User: Which surface does the binder cover? The target is a thioredoxin family protein from an unclassified Haladaptatus, or possibly one domain of it.

Target sequence: MTVTLKDFYADWCGPCKTQDPILDELEEDWGDVSFEKVNVDEEQDIANEYQVRSLPTLIIENDDGVVERFVGVTQREDIEAALEKASA

Starting minibinder sequence: NNYYRYGGVTLAELDEAVELLERYVDEVDRNGEASDPVFDALQQIAYLLKVDGEGDLRDVGERAIDYFRNKGEIDDMRDVLRDARRLRDEAANQ

Predicted structure:
Amino acid sequence: MTVTLKDFYADWCGPCKTQDPILDELEEDWGDVSFEKVNVDEEQDIANEYQVRSLPTLIIENDDGVVERFVGVTQREDIEAALEKASA
Amino acid sequence: NNYYRYGGVTLAELDEAVELLERYVDEVDRNGEASDPVFDALQQIAYLLKVDGEGDLRDVGERAIDYFRNKGEIDDMRDVLRDARRLRDEAANQ
Repeated sequence: MTVTLKDFYADWCGPCKTQDPILDELEEDWGDVSFEKVNVDEEQDIANEYQVRSLPTLIIENDDGVVERFVGVTQREDIEAALEKASA
Repeated sequence: NNYYRYGGVTLAELDEAVELLERYVDEVDRNGEASDPVFDALQQIAYLLKVDGEGDLRDVGERAIDYFRNKGEIDDMRDVLRDARRLRDEAANQ
């Protein structure tokens, strides 16, 4: 099962900067998960495909599709629970 | 919810956008800058207008985002506010 966390952000987004260190720490501990950053100014088609309406938005997906969507700054514990669900 | 003329944006969201634009401009006028909560909330609603709005409302969202992206002048945001108020008033009269 391939697990991806997509982090939708923009350079002008203040709360996105709060989210960044949380994801950096998770990536160190979750080496089997692909962490992808999606800049919505550069990749608008991808942001539209996932219907991203607010930043930051985290989308956790596996081979079966989207497992979890988080809107706004999301704490490590909630993200980890979703990563566990996606890996099962 | 009579948002069909403005895409997926509701009248409540348009009202919120106008309120946040008013607070942003007022705080910059009084304090030289907006508070972090107002700045953050305005960024979020502006992005919503850009992605869910249509026509003139999408344009309002895009111009607000351009202001933040390009570190625009406060007069640009006053123009955005004027247009947002007009759109809110038009929507309220339908």

Advisor: The site joins the target's Trp12, Cys13, Gly14 and Pro15 to two other stretches: Val40, Asp41, Gln44 and Ala47, and the loop from Val52 to Leu55. All structures and binding outcomes here are computed, and none is measured. The starting binder has no reliable placement on the target.

User: What does Tyr47→Asp do in the binder's second helix?

Advisor: This variant is predicted to bind more weakly. It trades an aromatic ring for a short acid, but neither design docks convincingly, so no contact explains the loss.

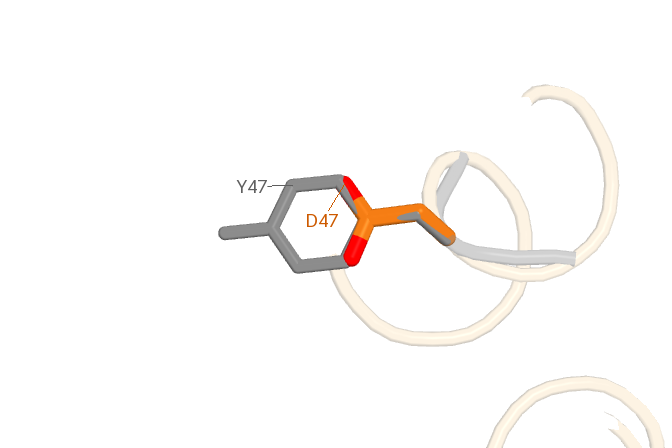
Binder Tyr47→Asp, with the old binder overlaid on the new pose, the old side chain gray and the new one orange; target residues, blue in these close-ups, are too distant to appear. The close-ups each come from a single predicted structure, whose polar contacts are dashed; the discussion ignores those that don't recur across predictions.

User: And Gln44→Phe, in the same helix?

Advisor: It is expected to be a weaker binder. Phenylalanine gives up glutamine's ability to hydrogen-bond, though with the placement still uncertain, that is only a possible cause.

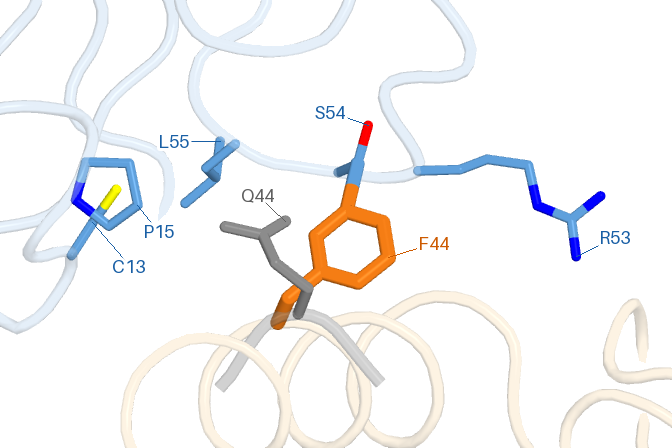
Binder Gln44→Phe with target Cys13, Pro15, Arg53, Ser54 and Leu55.

User: What about its neighbor, Gln43→Arg?

Advisor: Again, the prediction is weaker binding. The side chain becomes longer and positively charged, and there is still no dependable pose to interpret.

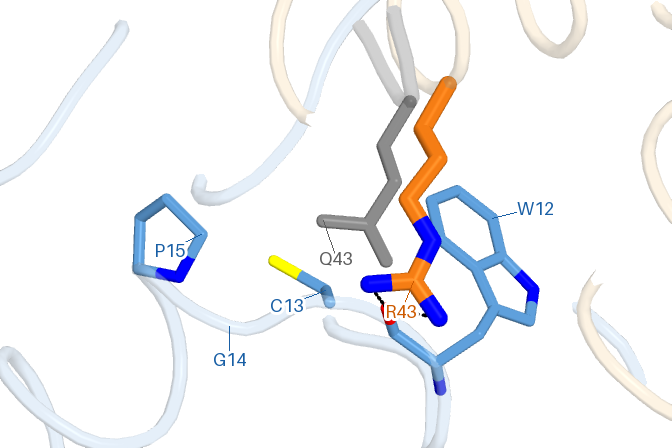
Binder Gln43→Arg with target Trp12, Cys13, Gly14 and Pro15.

User: How does Tyr47→Leu compare with the starting design?

Advisor: It too is predicted to bind more weakly, with its position unresolved. Both an acid and an aliphatic group fall short of tyrosine, which suggests that the ring matters. The starting design remains the best so far.

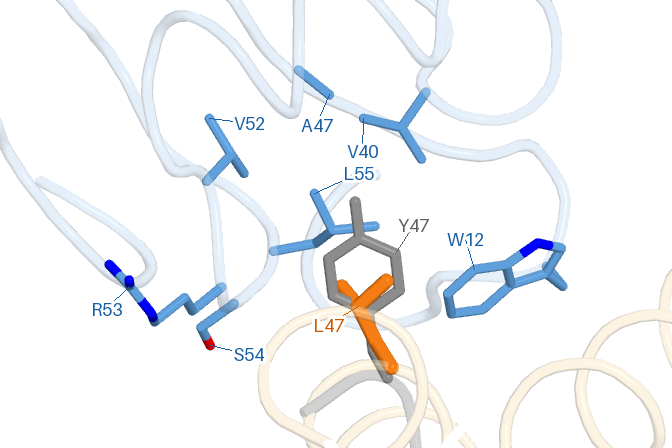
Binder Tyr47→Leu with target residues including Trp12, Val40, Arg53 and Leu55.

User: What happens with Gln43→Thr?

Advisor: This variant is predicted to bind more tightly and becomes the best design so far. The binder now takes a defined position, with its Thr43 against the target's Trp12. A short, branched side chain may fit beside that broad ring more easily than glutamine or arginine.

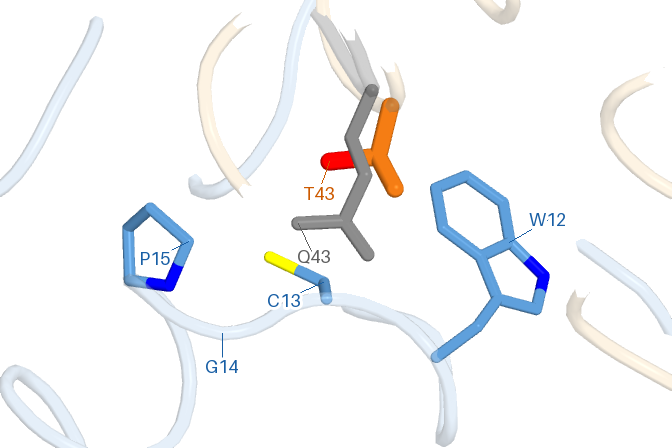
Binder Gln43→Thr with target Trp12, Cys13, Gly14 and Pro15.

User: Suppose we add Glu13→Leu in the first helix and Asp40→Phe in the second.

Advisor: Predicted binding is about the same, and neither mutation is kept. Binder position 13 makes no lasting target contact with either side chain. Asp40 rests on the target's Pro15, and phenylalanine reaches Gly14 as well, but the pair shows no net benefit.

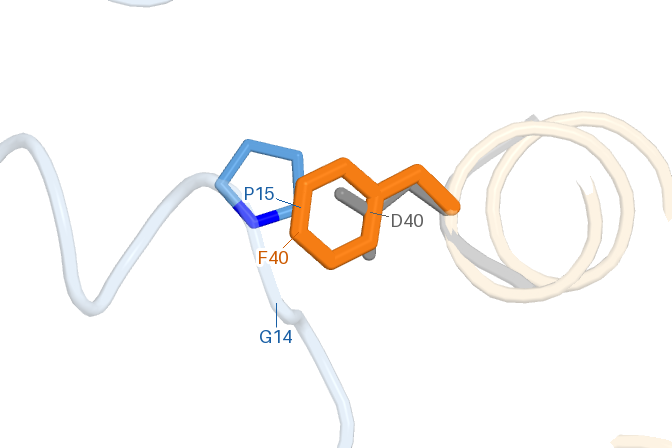
Binder Asp40→Phe with target Gly14 and Pro15.

User: And Glu13→Asp together with Thr43→Arg?

Advisor: That is expected to be a far weaker binder, and it no longer docks reliably. The binder's Glu13 has no steady partner to lose, whereas Thr43 sits on the target's Trp12. Arginine's earlier showing at 43 makes it the likelier cause, though this variant cannot separate the two.

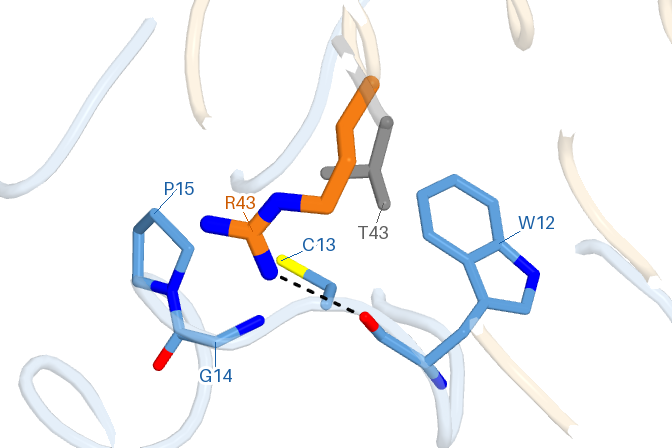
Binder Thr43→Arg with target Trp12, Cys13, Gly14 and Pro15.

User: What does Phe68→Tyr do in the third helix?

Advisor: The variant is predicted to bind more weakly. Either ring only grazes the target's Trp12, so the contacts do not reveal why an added hydroxyl should hurt.

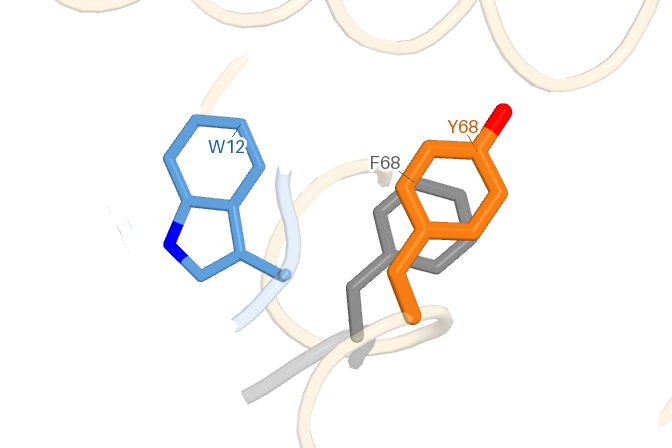
Binder Phe68→Tyr with target Trp12.

User: How does Thr43→Leu fare?

Advisor: Leucine makes for a weaker binder in the predictions. It still lies against the target's Trp12, and the binder's Lys50 gains a salt bridge to target Asp41, but the binder's Gln44 loses its packing against target Leu55. The larger side chain may shift the helix, consistent with position 43 preferring something compact.

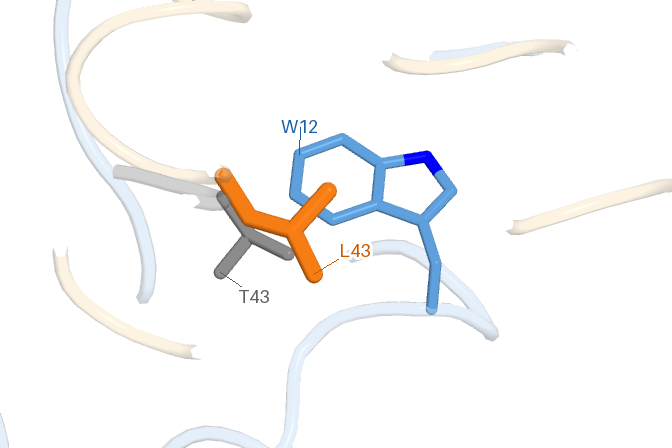
Binder Thr43→Leu with target Trp12.

User: What about reversing a charge in the second helix with Lys50→Glu?

Advisor: Binding is expected to stay about level, so lysine remains. It only brushes the target's Asp41 and Gln44, and glutamate has no steady contact there. Meanwhile, the binder's Arg69 comes to rest against Asp41. Position 50 appears to contribute little in this design.

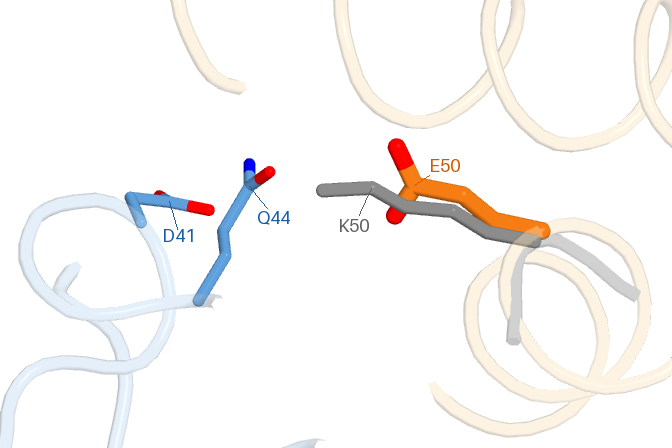
Binder Lys50→Glu with target Asp41 and Gln44.

User: What comes of Phe39→Arg with Leu48→Ile, both in the second helix?

Advisor: This variant is predicted to bind far more tightly, and both mutations enter the best design so far. Binder position 39 just skims the target's Trp12 and Gly14, before and after. Ile48, however, packs against the target's Arg53, which leucine hardly reaches.

Elsewhere, the binder's Glu13 gains a salt bridge to Arg53, and its Gln44 exchanges packing on target Leu55 for a hydrogen bond to target Ser54. This suggests a better seat along that loop, although neither mutation can be credited alone.

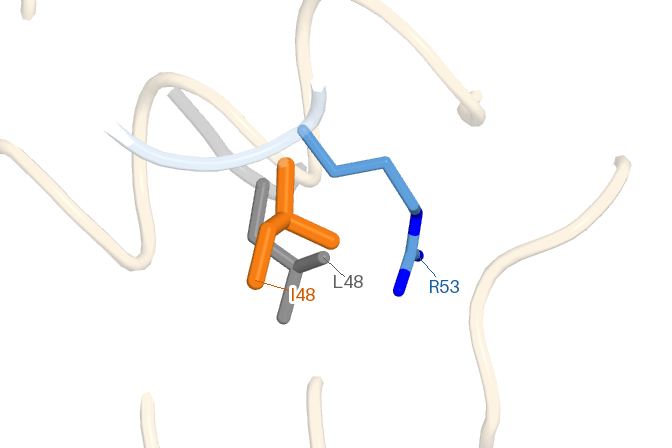
Binder Leu48→Ile with target Arg53.

User: And Asn70→Arg in the third helix?

Advisor: The predicted binding is essentially unchanged, so the mutation is dropped. Neither side chain keeps contact with the target. The binder's Arg39 picks up a hydrogen bond to the backbone of target Trp12, without any evident gain.

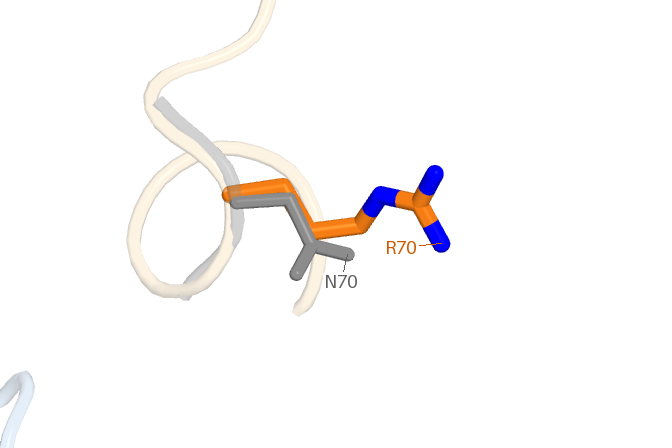
Binder Asn70→Arg, with no target residue near enough to draw.

User: What happens with Gln44→Trp and Asp52→Glu in the second helix?

Advisor: Together they are expected to give a much weaker binder, with no settled pose. In the best design so far, the binder's Gln44 hydrogen-bonds to target Ser54 and the backbone of Leu55, while its Asp52 packs against target Arg53 and forms a salt bridge with it. Bulky tryptophan cannot reproduce the amide's bonding, and glutamate holds the charge farther out. Either could be responsible, though phenylalanine at 44 also fares poorly.

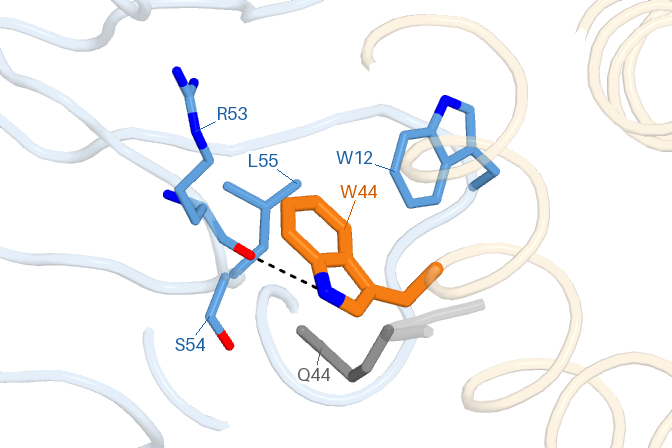
Binder Gln44→Trp with target Trp12, Arg53, Ser54 and Leu55.

User: How about Ile48→Ala with Val51→Asp, along the same helix?

Advisor: This pair is predicted to bind far more weakly, and the placement becomes uncertain. Both original binder residues press against the target's Arg53. Arginine has a hydrocarbon stem as well as a charged tip, so stripping away nonpolar neighbors may cost more than a new acid returns. The share of each mutation is unknown.

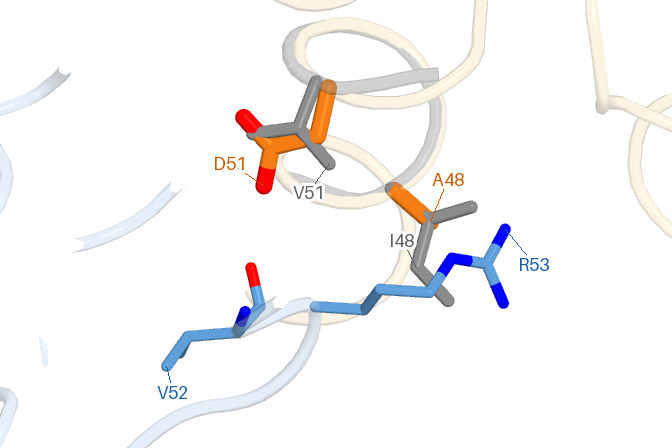
Binder Ile48→Ala and Val51→Asp with target Val52 and Arg53, the variant overlaid on the earlier design's pose.

User: What does Ile65→Leu do in the third helix?

Advisor: It is expected to be a stronger binder and is carried forward as the best design so far. Both isomers pack against the target's Trp12, so the contacts do not distinguish them. Leucine may fit the ring better or simply suit the helix better.

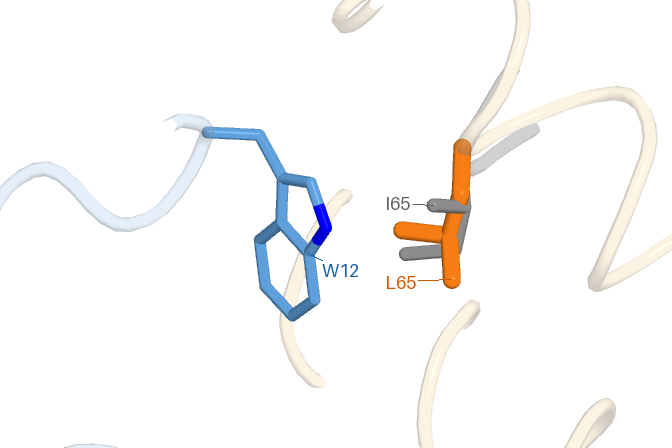
Binder Ile65→Leu with target Trp12.

User: And Asp40→Glu?

Advisor: Here the binder is predicted to bind more weakly, so aspartate stays. Both acids lie against the target's Pro15, leaving the cause unclear. Size alone seems an unlikely explanation, since phenylalanine is tolerated here alongside Glu13→Leu in an earlier design.

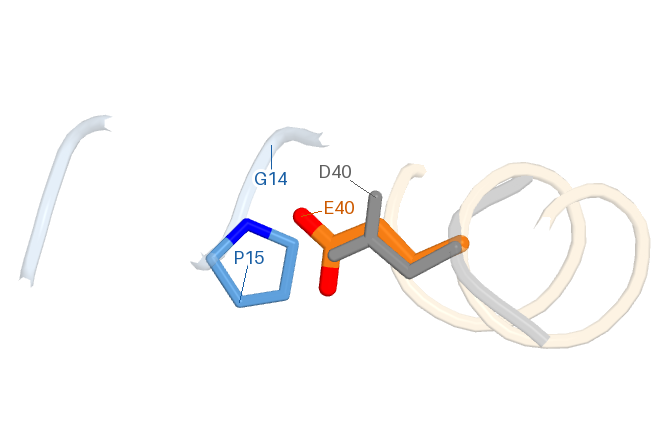
Binder Asp40→Glu with target Gly14 and Pro15.

User: What about Ile48→Arg?

Advisor: It is expected to bind about as well, and isoleucine is retained. Arginine still packs against the target's Arg53, but brings like charges close, and the binder's Gln44 loses its hydrogen bond to target Ser54. Its long stem may preserve enough packing to offset those drawbacks.

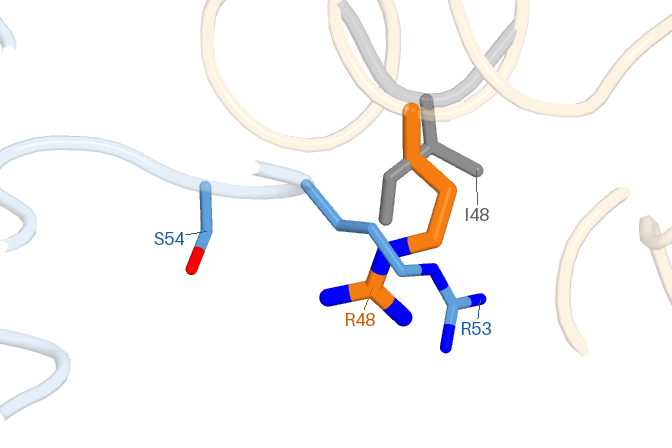
Binder Ile48→Arg with target Arg53 and Ser54.

User: Which design is best overall, and what does this target want from a binder?

Advisor: The best carries Phe39→Arg, Gln43→Thr, Leu48→Ile and Ile65→Leu. It is predicted to bind far more tightly than the starting design, with a well-defined interface.

Final sequence: NNYYRYGGVTLAELDEAVELLERYVDEVDRNGEASDPVRDALTQIAYILKVDGEGDLRDVGERALDYFRNKGEIDDMRDVLRDARRLRDEAANQ

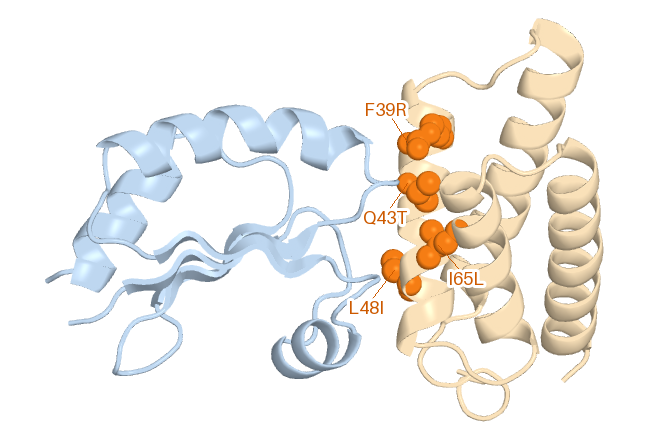
The final complex, with the target pale blue, the binder pale orange and side chains that differ from the start as orange spheres.

The predictions favor close packing around the target's Trp12, from a compact threonine at binder position 43 and a leucine at 65. They also favor the binder's aromatic Tyr47, which spans target Trp12, Val40, Arg53 and Leu55.

The target's Arg53 is best served by both packing and opposite charge: the binder's Ile48 and Val51 supply nonpolar bulk, while Glu13 and Asp52 form salt bridges. The amide of binder Gln44 suits target Ser54 and the Leu55 backbone. The binder's Asp40 rests on target Pro15, and its Arg69 pairs with target Asp41. Arg39 makes little direct contact, and its own contribution is unresolved.

In the binder, the predictions argue against longer side chains at 43, aromatics at 44, aspartate or leucine at 47, glutamate at 40, tyrosine at 68, and giving up the nonpolar packing at 48 and 51 together.